Biochemist: The target is protein polybromo-1, and the binder is a 74-residue minibinder.

Target: GSSSGAAGLSGLHRTYSQDCSFKNSMYHVGDYVYVEPAEANLQPHIVCIERLWEDSAGEKWLYGCWFYRPNETFHLATRKFLEKEVFKSDYYNKVPVSKILGKCVVMFVKEYFKLCPENFRDEDVFVCESRYSAKTKSFKKIKLWTMPISSVRFVPRDVPLPVVRVASVFANADGNS

Starting binder: SDEEQAKKILKKLVEKGIISEEGAEKLLSLAKKLNLKNVVQFMRRHKEEMQRPEFVQEFLEMLKKNVEELEKLQ

This is the structural model for those sequences.
Amino acid sequence: GSSSGAAGLSGLHRTYSQDCSFKNSMYHVGDYVYVEPAEANLQPHIVCIERLWEDSAGEKWLYGCWFYRPNETFHLATRKFLEKEVFKSDYYNKVPVSKILGKCVVMFVKEYFKLCPENFRDEDVFVCESRYSAKTKSFKKIKLWTMPISSVRFVPRDVPLPVVRVASVFANADGNS
Amino acid sequence: SDEEQAKKILKKLVEKGIISEEGAEKLLSLAKKLNLKNVVQFMRRHKEEMQRPEFVQEFLEMLKKNVEELEKLQ
């Protein structure tokens, strides 16, 4: 068992769980969350929860995979994107649960056009077709979706969404032309 | 304004010696030929990486390629 007499070991013991509660919200492994950005006025980070634990000081943590938005990636301006597309990254980190700003959903492309998550606004639903490596600045289509199963219920859409591809955010003119 | 934000970011990089004044002027010129707001957002999102000269050079090269490709489509 853990030693109670070891100086400087506070916070090293982790009690892992498949879910946790914080401020009237329940979070589960496999859920997607918005996380506080590094600066005010930036869009929040999008993170898939892969682990949840409480340390010996009682602080609750998550660990998981960051999903990048198109404007966070190196890409040619001629690249076309799905509306609401985000990219599974190779960046993993831990974050205090207290920095969660809310829940969102990232759906694998094969499911996104046919299924709708219950109790989510359209603005909080994203689609992922590819992974992005920040090291090599390259994209690779995902063949097998290996993310943890989400706690979110999905139902068939009344009308399947059309597949729409849009120009890069770097190429879009915001009324300057 | 997005241009003021871009100039502020680039001025700091020049003062730190990360990019030359000429490089900063070129970067801004290229960004303005693209969607300046989203280029600024990229720089802000990657603030830590922008402190590395090699990252800034890769970014400058990406902007050059993007402008070139878009001009080919005209």

How does it sit?

Structural biologist: Every structure and effect on binding here comes from computation, not experiment. The binder's third and fourth helices cover target Phe74 and Phe170, while its loop residue Asn35 hydrogen-bonds to the target backbone. Salt bridges reach target Glu39, Glu72 and Lys137.

Biochemist: Round one is Asn35→Leu/Gln41→Gly/Arg44→Leu/Phe55→Tyr. In that order, the old residues meet target Phe170 and Asn172, graze Leu42, pair with Glu39 and touch Phe74. Would dropping this mean missing a better binder?

Structural biologist: No, predicted binding declines. Leu35 loses the hydrogen bond to target Asn172, and Leu44 the salt bridge. Either could matter, but the substitutions come together.

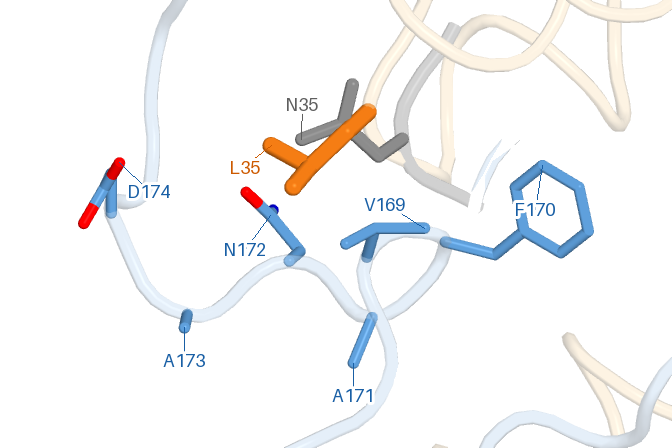
Asn35→Leu near target Phe170 and Asn172, with the old side chain gray, the new one orange and target residues blue. Here and below, any dashes link polar atoms that lie close in one sampled model; some don't hold up in repeat predictions, and the text doesn't count them.

Biochemist: Leu73, in the binder's fourth helix, only brushes target Thr78. Give me a call on Leu73→Asn: keep, cut or indifferent?

Structural biologist: Indifferent; predicted binding is about level, so Leu stays. Asn makes no lasting contact, and there was probably little to lose.

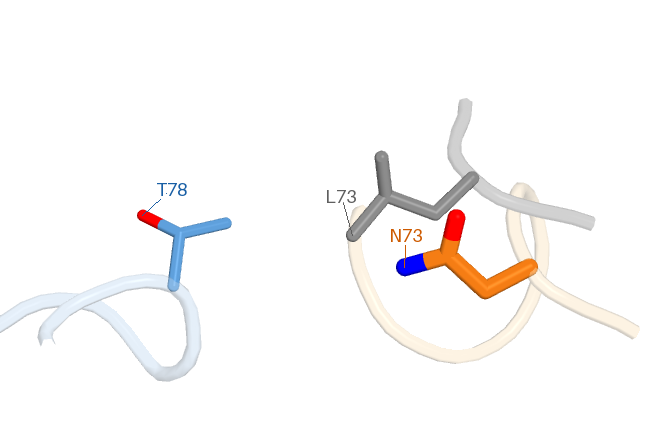
Leu73→Asn beside target Thr78.

Biochemist: Binder Phe42, in the third helix, lies against target Glu72, Thr73, Phe74 and Phe170. Would you expect Phe42→Arg to help engagement?

Structural biologist: No, it should hinder it severely. No reliable bound arrangement emerges. Presumably a charged side chain suits this aromatic patch poorly.

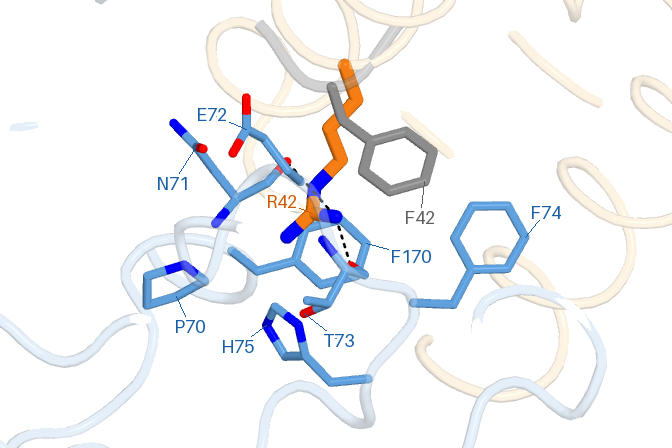
Phe42→Arg with target Glu72, Phe74 and Phe170.

Biochemist: Next is Asn35→Leu/Phe42→Leu/Arg44→Trp/Arg45→Tyr. The first two residues touch target Phe170, and the arginines pair with target Glu39 and Glu72. Would I miss anything by dropping it?

Structural biologist: No, predicted binding falls sharply. Leu42 keeps the same neighbors, but both arginine salt bridges and the bond to target Asn172 disappear. No single substitution can be blamed.

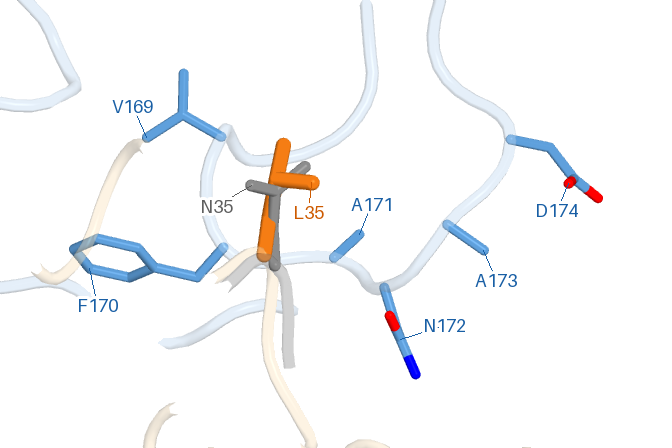
Asn35→Leu near target Val169, Phe170 and Asn172.

Biochemist: Glu58, in the binder's fourth helix, forms a salt bridge with target Lys137. What's your call on Glu58→Ala?

Structural biologist: Indifferent; computed binding hardly moves, so Glu stays. Ala touches target Phe74 instead. Either that compensates or the bridge is worth little.

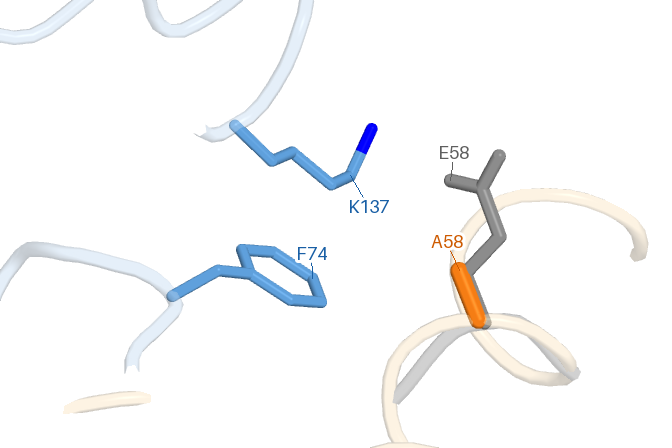
Glu58→Ala with target Phe74 and Lys137.

Biochemist: Binder loop residue Leu34 just grazes target Phe170. Should Leu34→Tyr help?

Structural biologist: No, it should hinder binding greatly. Tyr reaches target Ala77, while binder Asn35 and Asn38 lose their hydrogen bonds to the backbone of target Phe170 and Val169. The bulkier ring may displace the loop.

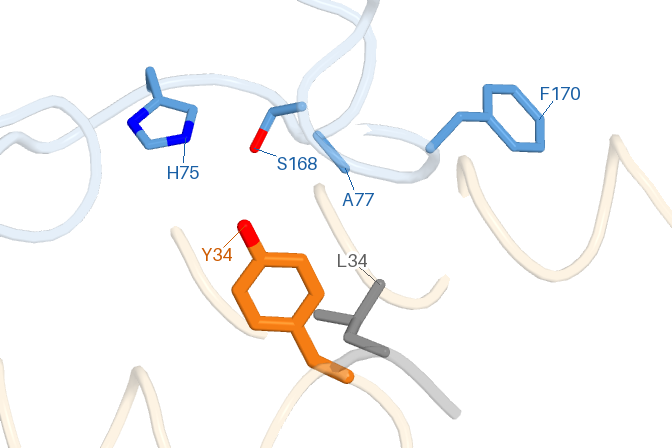
Leu34→Tyr near target Ala77 and Phe170.

Biochemist: Binder Asn35 bonds to the backbone of target Phe170 and Asn172. Would dropping Asn35→Thr cost me a better binder?

Structural biologist: No, predicted binding declines. Thr keeps those bonds and adds one to target Val169, though it lies less closely against Asn172. The contacts don't clearly explain the loss.

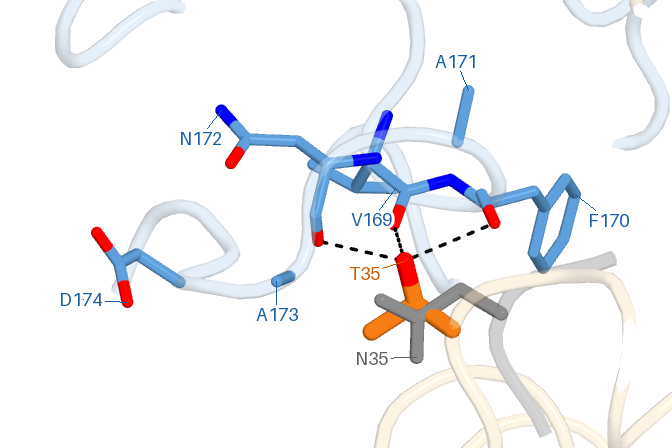
Asn35→Thr with target Val169, Phe170 and Asn172.

Biochemist: Lys65, in the binder's fourth helix, rests against target Leu76. Keep or cut Lys65→Met?

Structural biologist: Indifferent; predicted binding is flat, and Lys stays. Met makes the same contact, suggesting that the carbon chain matters more than the charge.

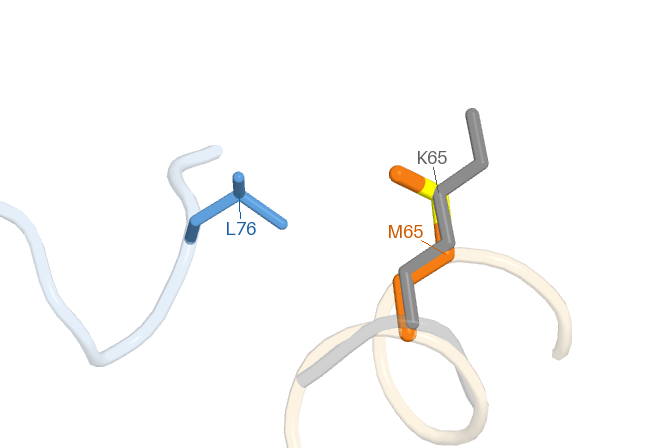
Lys65→Met beside target Leu76.

Biochemist: Now Asn38→Thr/Arg44→Tyr/Phe55→Arg/Leu70→Phe. The old residues respectively meet target Val169, Glu39, Phe74 and Ala171. Would you expect that to help?

Structural biologist: No, it should be far worse, and the binder's placement becomes uncertain. A charge beside target Phe74 is one possible cause, but nothing isolates it.

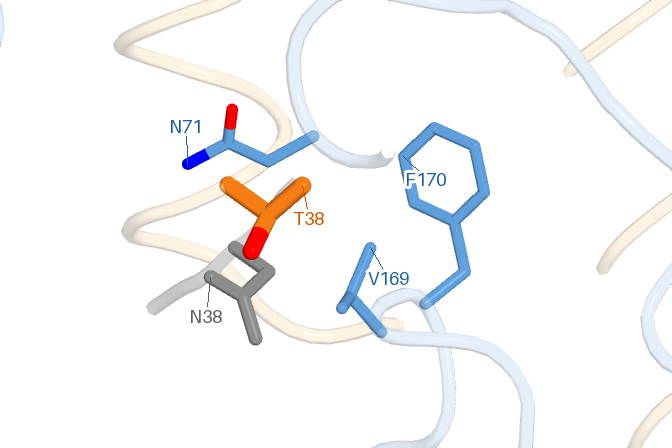
Asn38→Thr with target Asn71, Val169 and Phe170.

Biochemist: In Gln41→Ala/Arg45→Ala/Lys47→Pro/Met62→Phe, Gln41 skims the target, Arg45 and Lys47 pair with target Glu72 and Glu39, and Met62 touches target Phe74 and Phe170. Can I drop it without missing out?

Structural biologist: Yes, predicted binding drops steeply. Phe62 adds contact with target His75, but both salt bridges vanish, and proline may strain the third helix.

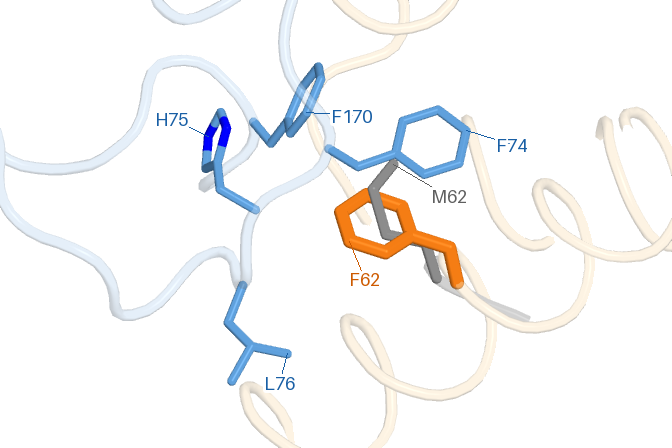
Met62→Phe near target Phe74, His75 and Phe170.

Biochemist: And your call on Met62→Phe alone, against the same target rings?

Structural biologist: Indifferent; predicted binding is about unchanged, so Met stays. Phe keeps both contacts and again reaches target His75. That points to the other substitutions for the previous round's loss.

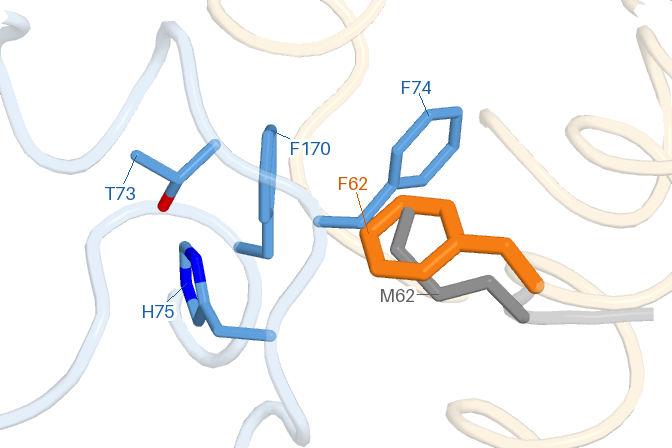
Met62→Phe with target Thr73, Phe74, His75 and Phe170.

Biochemist: Lys64, in the binder's fourth helix, has no persistent target contact. Should Lys64→Gln help?

Structural biologist: No, modelled engagement seems unaffected, probably because Gln doesn't reach the target either. The starting sequence remains the best design so far.

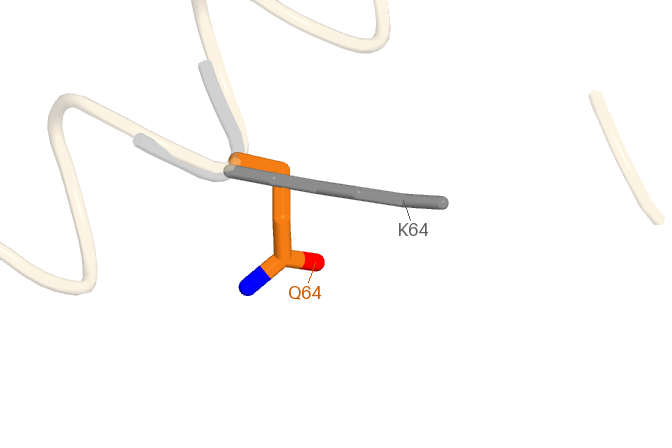
Lys64→Gln, with no target residue close enough to draw.

Biochemist: Asn66, in that helix, bonds to the backbone of target His75 and Ala77 and touches Leu76. Would dropping Asn66→Ser mean missing a better binder?

Structural biologist: Yes, keep it; predicted binding improves, making this the best design so far. Ser holds only target Ala77, but binder Phe55, Glu58 and Met62 gain contacts with target Lys137, Phe74 and His75, respectively. The smaller side chain may let the helix settle closer.

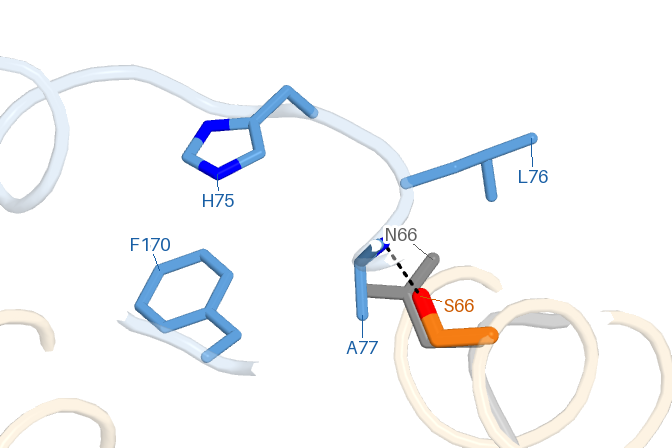
Asn66→Ser near target His75, Leu76 and Ala77.

Biochemist: In that design, binder Val39 in the third helix makes only glancing contact with target Phe170. Keep or cut Val39→Ile?

Structural biologist: Keep; predicted binding improves again, so it joins Ser66. Ile sits against the ring, its extra carbon plausibly filling a gap. Binder Gln41 also gains a hydrogen bond to the backbone of target Asn41.

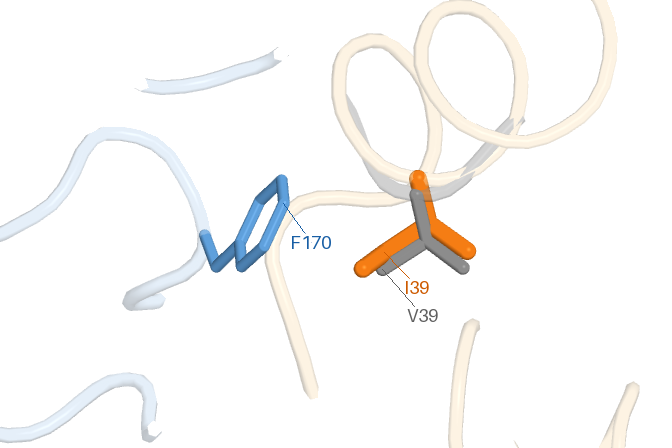
Val39→Ile beside target Phe170.

Biochemist: Binder Arg45, in the same helix, lies along target Glu72 and pairs with its charge. Would Arg45→Gln help?

Structural biologist: No, it should hinder engagement, so Arg stays. Gln touches target Leu42 and hydrogen-bonds to Glu72, probably a poor trade for the salt bridge. Binder Gln41 also loses its new bond.

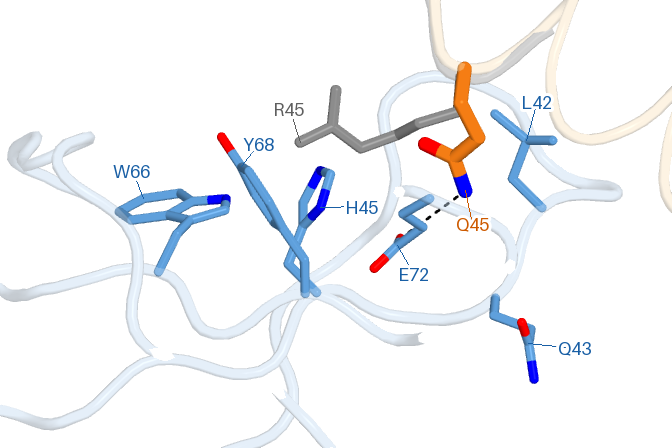
Arg45→Gln with target Leu42 and Glu72.

Biochemist: Next is Lys12→Glu/Arg44→Lys/Arg45→Tyr/His46→Asn. Lys12, in the first helix, makes no stable target contact. The arginines pair with target Glu39 and Glu72, and His46 bonds to Glu72's backbone. Would I miss a better binder by dropping it?

Structural biologist: Yes, it is predicted to bind better and becomes the best design so far. Tyr45 lies against target Leu42, His45 and Glu72 and bonds to Gln43's backbone. Lys44 touches target Glu39 and Leu42 without a salt bridge, Asn46 preserves the backbone bond, and Glu12 stays clear. Tyrosine's broad contact may offset the lost bridges, but it also appeared in the unfavorable fourth round, so the credit goes to the set.

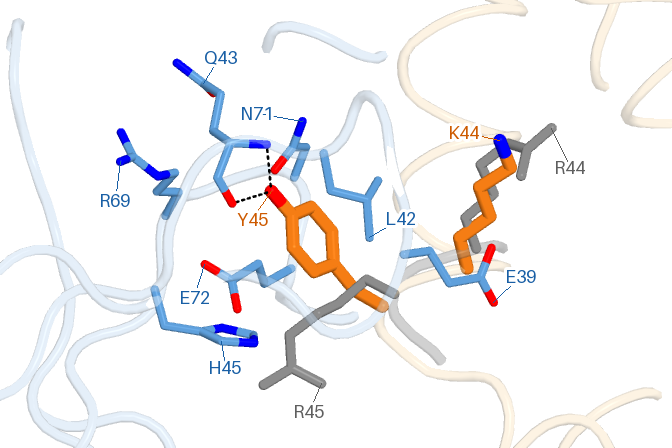
Arg45→Tyr and Arg44→Lys near target Glu39, Leu42, His45 and Glu72.

Biochemist: With binder Tyr45 spanning target Leu42, His45 and Glu72, what's your call on Tyr45→Glu?

Structural biologist: Cut; predicted binding worsens. Glu gives up target Leu42, His45 and the Gln43 bond, and puts a negative charge beside Glu72. Repulsion and lost contact probably both contribute.

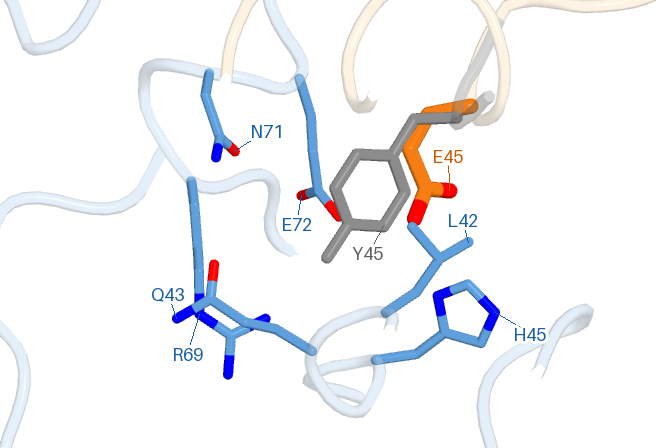
Tyr45→Glu with target Leu42, His45 and Glu72.

Biochemist: Which design is best overall?

Structural biologist: The one carrying Lys12→Glu/Val39→Ile/Arg44→Lys/Arg45→Tyr/His46→Asn/Asn66→Ser. It is predicted to bind far better than the start, with a confidently modelled interface.

Final binder: SDEEQAKKILKELVEKGIISEEGAEKLLSLAKKLNLKNIVQFMKYNKEEMQRPEFVQEFLEMLKKSVEELEKLQ

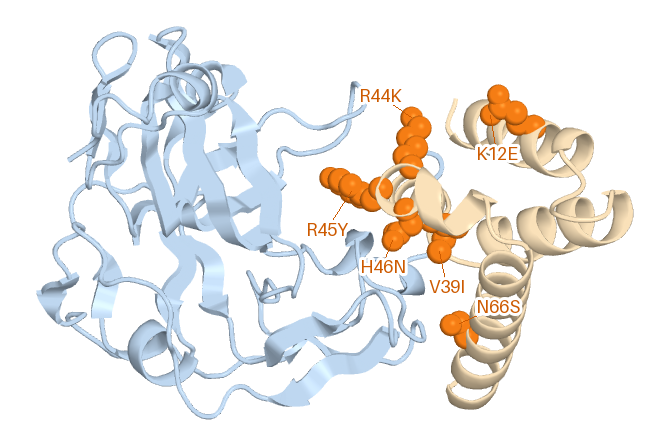
The final complex, with the target pale blue, the binder pale orange and side chains that differ from the start as orange spheres.

Biochemist: So what does this target want?

Structural biologist: The predictions favor nonpolar cover for target Phe74 and Phe170, supplied by binder Ile39, Phe42, Phe55, Phe59 and Met62. Around that, they favor side chains that hydrogen-bond to the target backbone: Asn at binder position 35, the smaller Ser at 66 and, within its set of substitutions, Asn at 46.

At binder position 45, Arg fares better than Gln, and Tyr better than Glu, suggesting a need for either a positive charge or a broad ring beside target Glu72. Binder Lys47 retains its salt bridge to target Glu39, though it was never changed alone. Positions 58, 62, 64, 65 and 73 each tolerate the single substitution tried.

The predictions argue against Arg at binder position 42, a bulky Tyr at 34, Thr at 35 and a negative charge at 45. They also caution against judging by hydrogen bonds alone, since Thr35 gains bonding and fares worse, while Ser66 gives some up and fares better.